Minibinder edits against a helix-turn-helix DNA binding domain protein

The target is a helix-turn-helix DNA binding domain protein, or possibly a single domain of it.

Target sequence: MPTMTAVATNSPLPTHAKKLTAGQVAELFGVRVETVRRWADAGKIPCTRTLGGDRRFDPAMVQRILHEAAAA

Starting binder sequence: SKKEKKREKILKRLEMLIKLGNAFNRLIKEAKEAGDEEAVASLKETANIIVLIYEENVEQLAEVEEEMEEEEEQ

Predicted structure:
Amino acid sequence: MPTMTAVATNSPLPTHAKKLTAGQVAELFGVRVETVRRWADAGKIPCTRTLGGDRRFDPAMVQRILHEAAAA
Amino acid sequence: SKKEKKREKILKRLEMLIKLGNAFNRLIKEAKEAGDEEAVASLKETANIIVLIYEENVEQLAEVEEEMEEEEEQ
């Protein structure tokens, strides 16, 4: 049984690959979800779409902003 | 008050966003000097998002301040 170590070591890959929803981005930035959607539709922030058509946002960009905000 | 606490929260966020913008301008200059055009493009993309967040929060601040002025002037 590879056990808890297999689950724990898998964590770095999913944490980097996990995309954010428009609602999650809006909450983190202190803006409305409609604002985030409008930015994405206007091409002002990059997003991708799932097979179901939902918008997903790159967590690296958000994480960079949040990291610098915490340091400030 | 609830509106005053909201105002203070927005002001703190705006202060942080200004510092973030300045930090990204420095990072962009450093990346340009290093000739790392991929990093320049990535950093500029993030900086544009910071400006969007800043502008939206300025609008929210104006809304809160108008509501507070209306309550005060009755």

Every statement about binding here comes from evaluating the interfaces of predicted structures, so neither structures nor outcomes are measured.

1. I18T replaces a hydrophobic side chain in the binder's first helix with a smaller, polar one. The starting design, which is the baseline, cannot be placed reliably on the target, so Ile18 has no assignable partners. Predicted binding is essentially unchanged. The mutant's placement is also uncertain, leaving no contacts to interpret, and the edit is not kept.

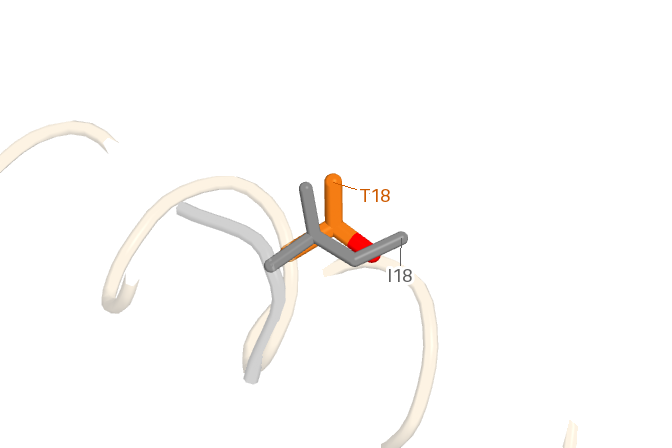
The I18T site, with the old side chain in gray and the new one in orange; target residues, blue in close-ups, are too distant to appear here. In every panel, a dashed line is a polar contact in that particular model; the text follows the consensus of the predictions, so the two can differ.

2. E45N + E56H removes two negative charges from the binder's second helix. Neither glutamate has a known partner in the baseline. The mutant is predicted to bind worse. It too lacks a dependable position on the target, so contacts cannot explain the decline, and the baseline stays.

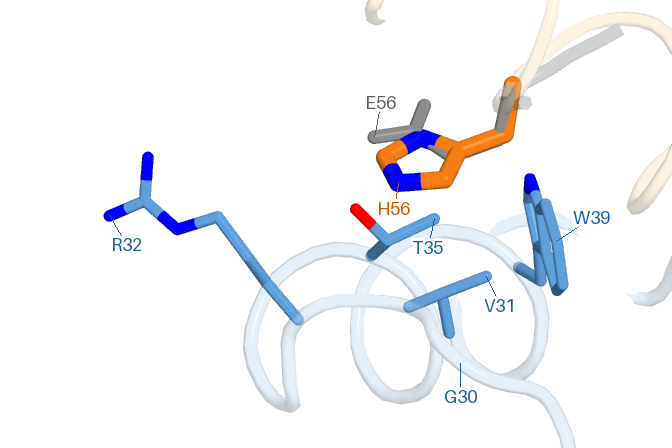
E56H with target residues Gly30, Val31, Arg32, Thr35 and Trp39.

3. R13K + L52K exchanges one positive side chain for another in helix 1 and puts a charge in place of a leucine in helix 2. What binder Arg13 and Leu52 touch in the baseline is undetermined. Computed binding goes down. With neither complex well defined, the cause remains open, and both edits are dropped.

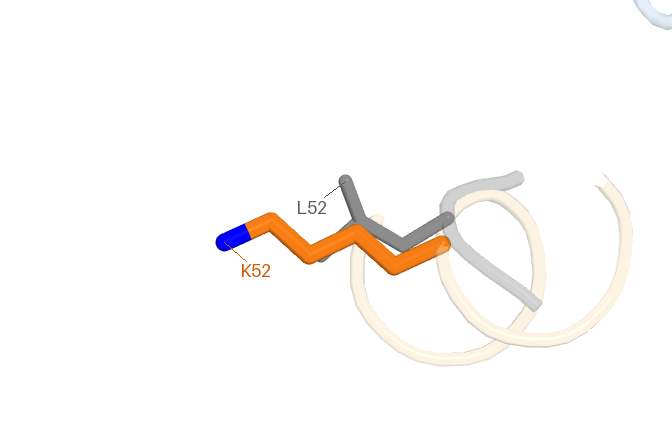
L52K, with the old binder overlaid on the mutant's pose and no target residue near enough to draw.

4. M16R + F24E turns two hydrophobic residues of helix 1 into charged ones. Neither Met16 nor Phe24 has contacts that can be trusted. Predicted binding is improved, and the binder now takes up a defined position. Its Glu24 forms a salt bridge with target Arg64, while its Arg16 grazes target Glu68 and Ala69. Complementary charges may help locate the binder along this target helix, though the two edits are not tested separately. This mutant becomes the baseline.

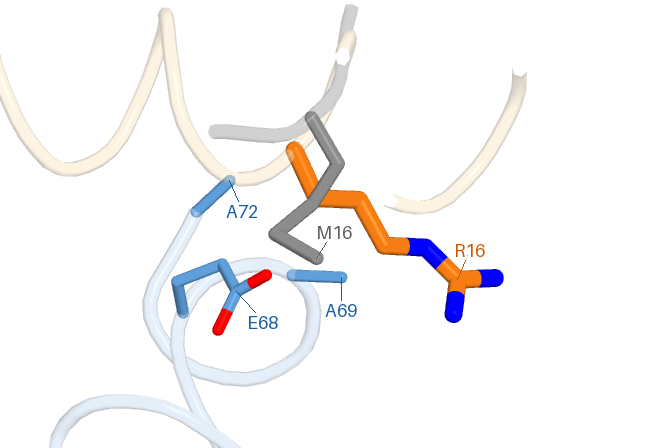
M16R with target residues Glu68, Ala69 and Ala72.

5. K19R + E45F + T46S alters both helices. Binder Lys19 has no consistent partner, Glu45 only brushes target Pro46, and Thr46 only brushes target Arg64. Computed binding goes up. The new Phe45 rests against target Pro46 and Met61, whereas Arg19 just reaches target Ala72 and Ser46 skims target Arg64 and Ile65. Elsewhere, binder Gln60 gains a hydrogen bond to the backbone of target Gly30, and binder Arg13 and Leu20 lose their packing on target Phe29 and Ile65, respectively. An aromatic ring plausibly suits the nonpolar proline and methionine better than a carboxylate does, but its share of the gain is not isolated. All three edits are carried forward.

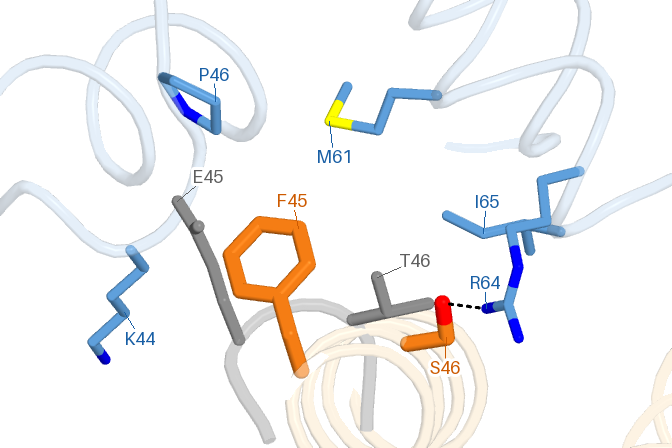
E45F + T46S with target residues Lys44, Pro46, Met61, Arg64 and Ile65.

6. R16K + L52Y + I53L changes three packing residues. Binder Arg16 lies against target Ala69, Leu52 against target Trp39 and Lys44, and Ile53 against target Phe29 and Trp39. Predicted binding is sharply reduced, and the binder no longer has a trustworthy placement. The surface around target Trp39 may be sensitive to shape, with little room for a tyrosine or a differently branched side chain, although the edit at position 16 could also contribute. The baseline is retained.

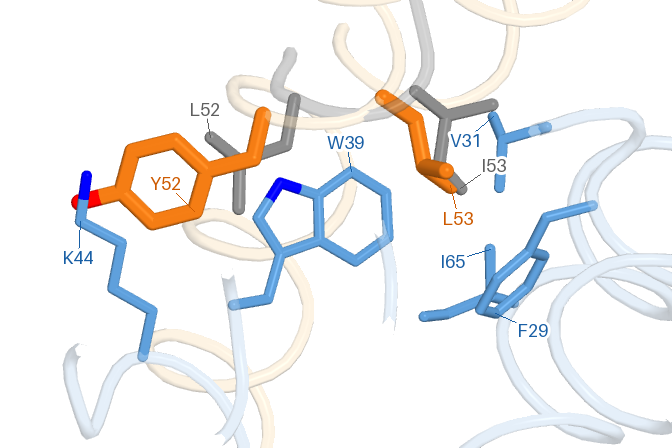
L52Y + I53L with target residues Phe29, Val31, Trp39, Lys44 and Ile65.

7. L20W + I49M + I50F + E63W introduces three aromatic residues and a methionine. Binder Leu20 and Ile50 lightly touch target Ile65, Ile49 sits among target Phe29, Ile45 and Ile65, and Glu63 makes a salt bridge with target Arg32. The mutant is predicted to bind far worse, and its contacts cannot be read with confidence. Tryptophan cannot replace the charge pair, and the other edits may disturb the hydrophobic fit around target Ile65. These effects cannot be separated, and none of the edits is kept.

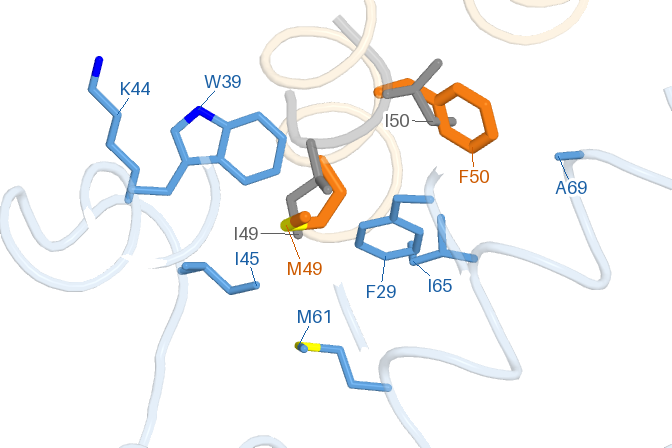
I49M + I50F with target residues including Phe29, Ile45, Met61 and Ile65.

8. E63D shortens the binder glutamate that pairs with target Arg32 by one methylene, keeping its charge. Computed binding goes down. Asp63 finds no lasting partner, which suggests that this position needs reach as well as negative charge. Binder Arg13 also comes off target Gly30, and the salt bridge from binder Glu24 to target Arg64 disappears, so the cost may not be purely local. Glu63 stays.

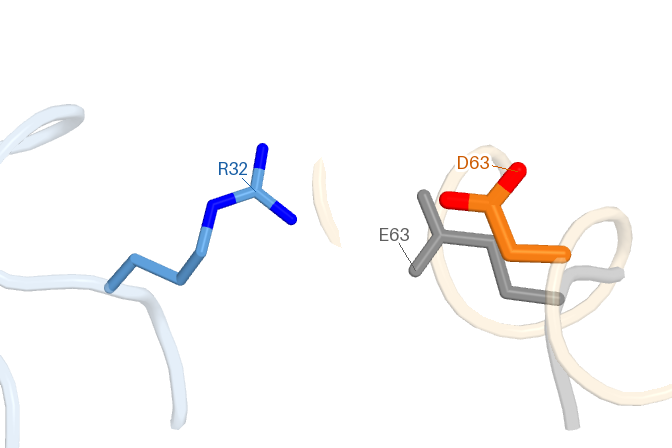
E63D with target residue Arg32.

9. K32E + F45E + S46T reverses a charge in helix 1 and restores the starting residues at positions 45 and 46. Binder Lys32 makes no regular contact, Phe45 covers target Pro46 and Met61, and Ser46 skims target Arg64 and Ile65. Predicted binding is reduced. Glu32 likewise has no partner and Thr46 keeps the same light contacts, but Glu45 merely grazes target Pro46. Loss of the ring's packing is therefore the likeliest cause, in agreement with mutant 5. The baseline does not change.

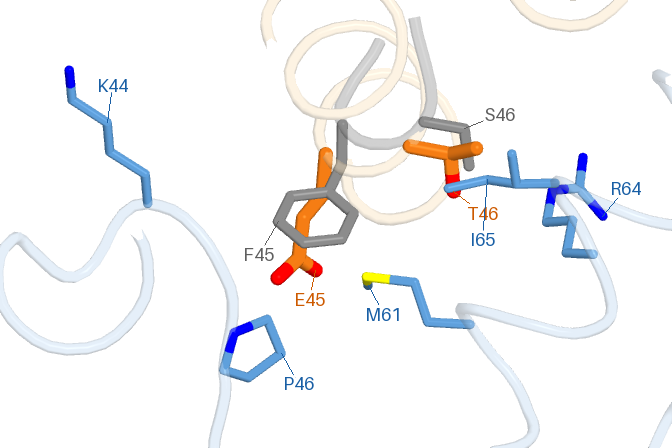
F45E + S46T with target residues Lys44, Pro46, Met61, Arg64 and Ile65.

10. E56I + N57S + Q60Y rewrites a polar stretch of helix 2. Binder Glu56 lies against target Val31 and Thr35 and hydrogen bonds to the latter, Asn57 brushes target Phe29, Gly30 and Val31, and Gln60 hydrogen bonds to the backbone of target Gly30. Computed binding goes down steeply, with no credible arrangement of the complex. The target loop here offers backbone groups that probably need polar partners. Isoleucine has no hydrogen-bonding side chain, and tyrosine would hold its polar group in a different place from glutamine. All three edits are discarded.

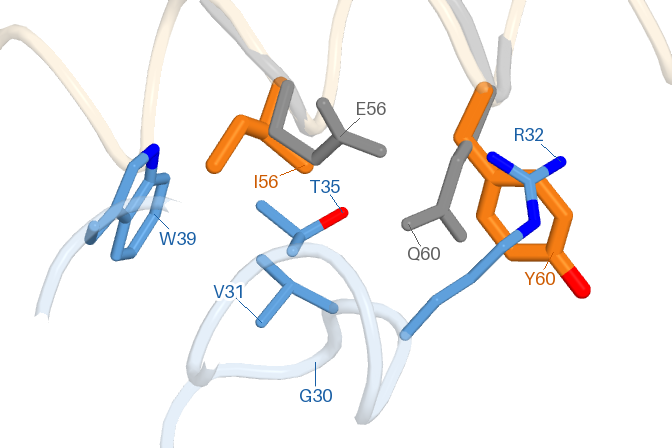
E56I + Q60Y, overlaid on the baseline's pose, with target residues Gly30, Val31, Arg32, Thr35 and Trp39.

11. E24Q neutralizes the binder glutamate that forms a salt bridge with target Arg64, with little change in size. The mutant is predicted to bind worse. Gln24 hydrogen bonds to target Glu68 instead, and binder Arg13 loses its packing against target Gly30. In this baseline, the neutral hydrogen bond seems not to make up for those losses. Glu24 is retained.

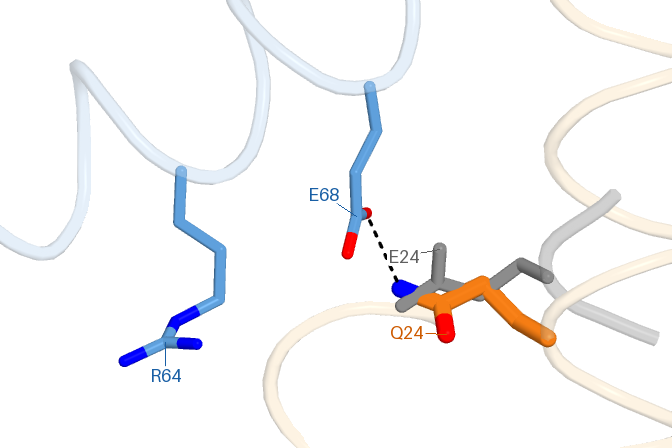
E24Q with target residues Arg64 and Glu68.

12. E24Y + F45E + Q60F changes three separate parts of the interface. Binder Glu24 pairs with target Arg64, Phe45 rests on target Pro46 and Met61, and Gln60 bonds to the backbone of target Gly30. Predicted binding is greatly reduced, and the binder's position becomes uncertain. Giving up a salt bridge, a nonpolar contact and a backbone hydrogen bond together probably accounts for the decline, in unknown proportions. The baseline stands.

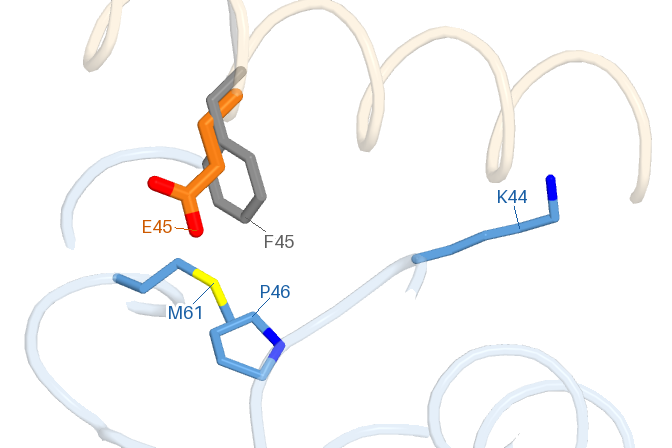
F45E with target residues Lys44, Pro46 and Met61.

13. L52F + E63D enlarges the binder leucine that lies on target Trp39 and Lys44, and shortens the glutamate paired with target Arg32. This mutant is predicted to bind much worse, and no reliable complex emerges. E63D alone, in mutant 8, costs less and leaves the binder in a defined position, so Phe52 appears to add to the damage. Together with the tyrosine in mutant 6, this hints that an aromatic ring fits poorly at position 52. Neither edit is adopted.

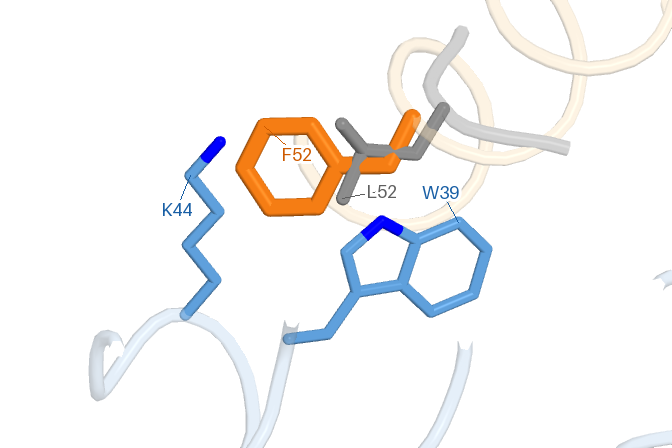
L52F with target residues Trp39 and Lys44.

14. S42M + F45I + I53E + N57Y runs along helix 2. Binder Ser42 has no stable partner, Phe45 sits on target Pro46 and Met61, Ile53 sits on target Phe29 and Trp39, and Asn57 lightly touches target Phe29 through Val31. Computed binding goes down by a large margin, and the mutant cannot be placed with confidence. A carboxylate at position 53 would face aromatic side chains with nothing to offset its charge, making it a reasonable suspect, but any of the four edits may contribute. All are dropped.

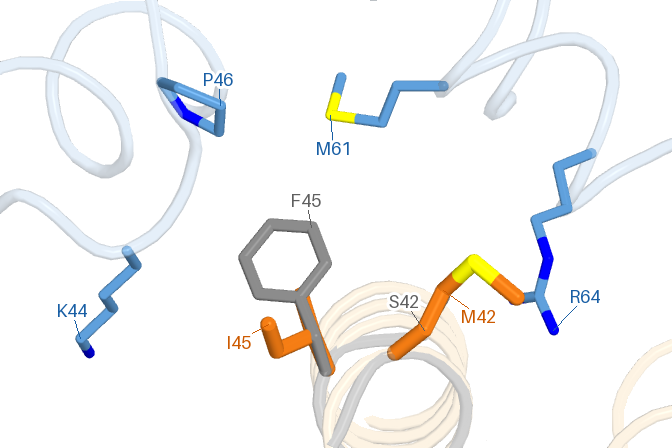
S42M + F45I, overlaid on the baseline's pose, with target residues Lys44, Pro46, Met61 and Arg64.

15. E56D shortens another binder glutamate while keeping its charge. Glu56 lies against target Val31 and Thr35 and hydrogen bonds to Thr35. Predicted binding is improved. Asp56 preserves those contacts and adds both a salt bridge to target Arg32 and a hydrogen bond to its backbone. Binder Arg13 and Asn57 gain hydrogen bonds to the backbone of target Gly30, and binder Ile53 trades target Trp39 for Val31. The shorter acid probably lets the binder settle more closely on this loop. The salt bridge from binder Glu24 to target Arg64 is lost, so it appears dispensable in this arrangement. The mutant becomes the baseline.

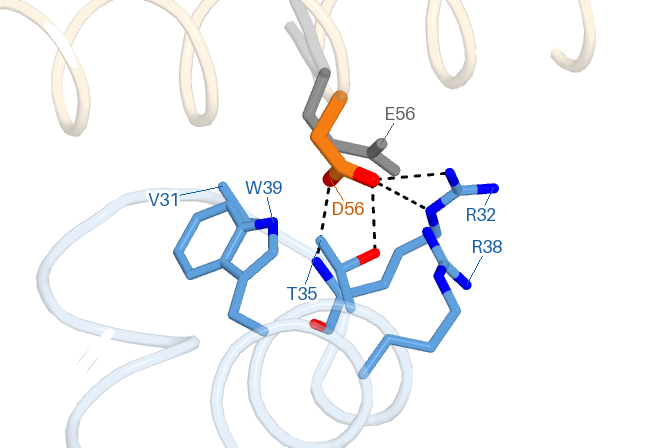
E56D with target residues Val31, Arg32, Thr35, Arg38 and Trp39.

16. L17S + S42Q + S46Q + I50L makes one edit in helix 1 and three in helix 2. In the current baseline, binder Leu17 and Ile50 have no persistent contacts, Ser42 hydrogen bonds to target Arg64, and Ser46 grazes target Arg64, Ile65 and Glu68. Computed binding goes up, and the binder shifts on the target. Gln46 now packs against target Arg64 and Ile65, and Leu50 against target Ile65, while Gln42 only brushes target Arg64 and Ser17 has no partner. Binder Arg16 gains hydrogen bonds to the backbones of target Leu28 and Phe29, binder Leu20 moves from target Ala69 to Leu66, and binder Gln60 comes off target Arg32. Binder Glu24 also escapes the nearby like charge of target Glu68. Fuller coverage of target Ile65 and less repulsion could both help, though no single edit can be credited. All four are carried forward.

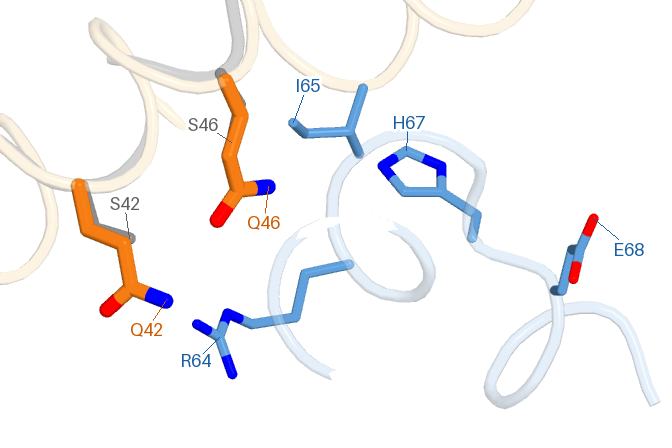
S42Q + S46Q with target residues Arg64, Ile65, His67 and Glu68.

17. Q42R + L50W adds a positive charge and a large ring to helix 2. Binder Gln42 makes only glancing contact with target Arg64, and Leu50 rests on target Ile65. The mutant is predicted to bind better. Arg42 forms a salt bridge with target Glu68, although it also sits near the positive target Arg64. Trp50 spans target Ile65 and Leu66 and hydrogen bonds to the backbone of Ile65. Binder Leu20 moves from target Leu66 to Ala70, binder Glu24 and Leu27 settle on target Ala69, and binder Arg16 loses its hydrogen bonds to the target backbone. The broader packing and new charge pair likely outweigh the costs, and both edits are kept.

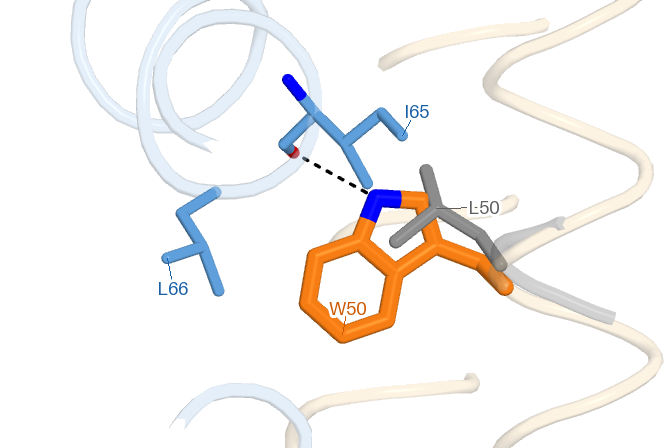
L50W with target residues Ile65 and Leu66.

Mutant 17 is the best design overall. It is predicted to bind far better than the starting design, with a confidently modelled interface, and its net edits are M16R + L17S + K19R + F24E + S42R + E45F + T46Q + I50W + E56D.

Final binder sequence: SKKEKKREKILKRLERSIRLGNAENRLIKEAKEAGDEEAVARLKFQANIWVLIYEDNVEQLAEVEEEMEEEEEQ

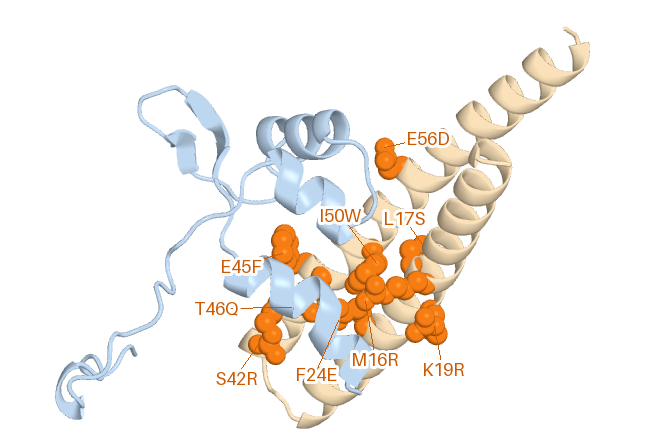
The whole final complex, with the target in pale blue, the binder in pale orange and side chains that differ from the start as orange spheres.

The predictions favor a binder whose second helix carries most of the interface, built around a hydrophobic center. Aromatic residues suit binder position 45, over target Pro46 and Met61, and position 50, where tryptophan covers target Ile65 and Leu66. Branched aliphatic residues complete this center: Ile49 against target Phe29, Ile45 and Ile65, Leu52 against target Trp39 and Lys44, and Ile53 against target Phe29 and Val31.

At the target loop from Gly30 to Arg32, the predictions favor polar side chains of suitable length. Binder Arg13, Asn57 and Gln60 hydrogen bond to the backbone of target Gly30, and binder Asp56, Glu59 and Glu63 pair with target Arg32. Single edits support the shorter acid at position 56 and the longer one at position 63. At the other end of the interface, binder Arg42 and Gln46 engage target Glu68, while binder Leu20, Glu24 and Leu27 cover the target's C-terminal alanines.

The predictions argue against shortening binder Glu63, or neutralizing Glu24 while it pairs with target Arg64. With less certainty, because these edits come in combinations, they also disfavor acids at binder positions 45 and 53, aromatic rings at 52, and hydrophobic or aromatic replacements for the polar residues at 56, 60 and 63.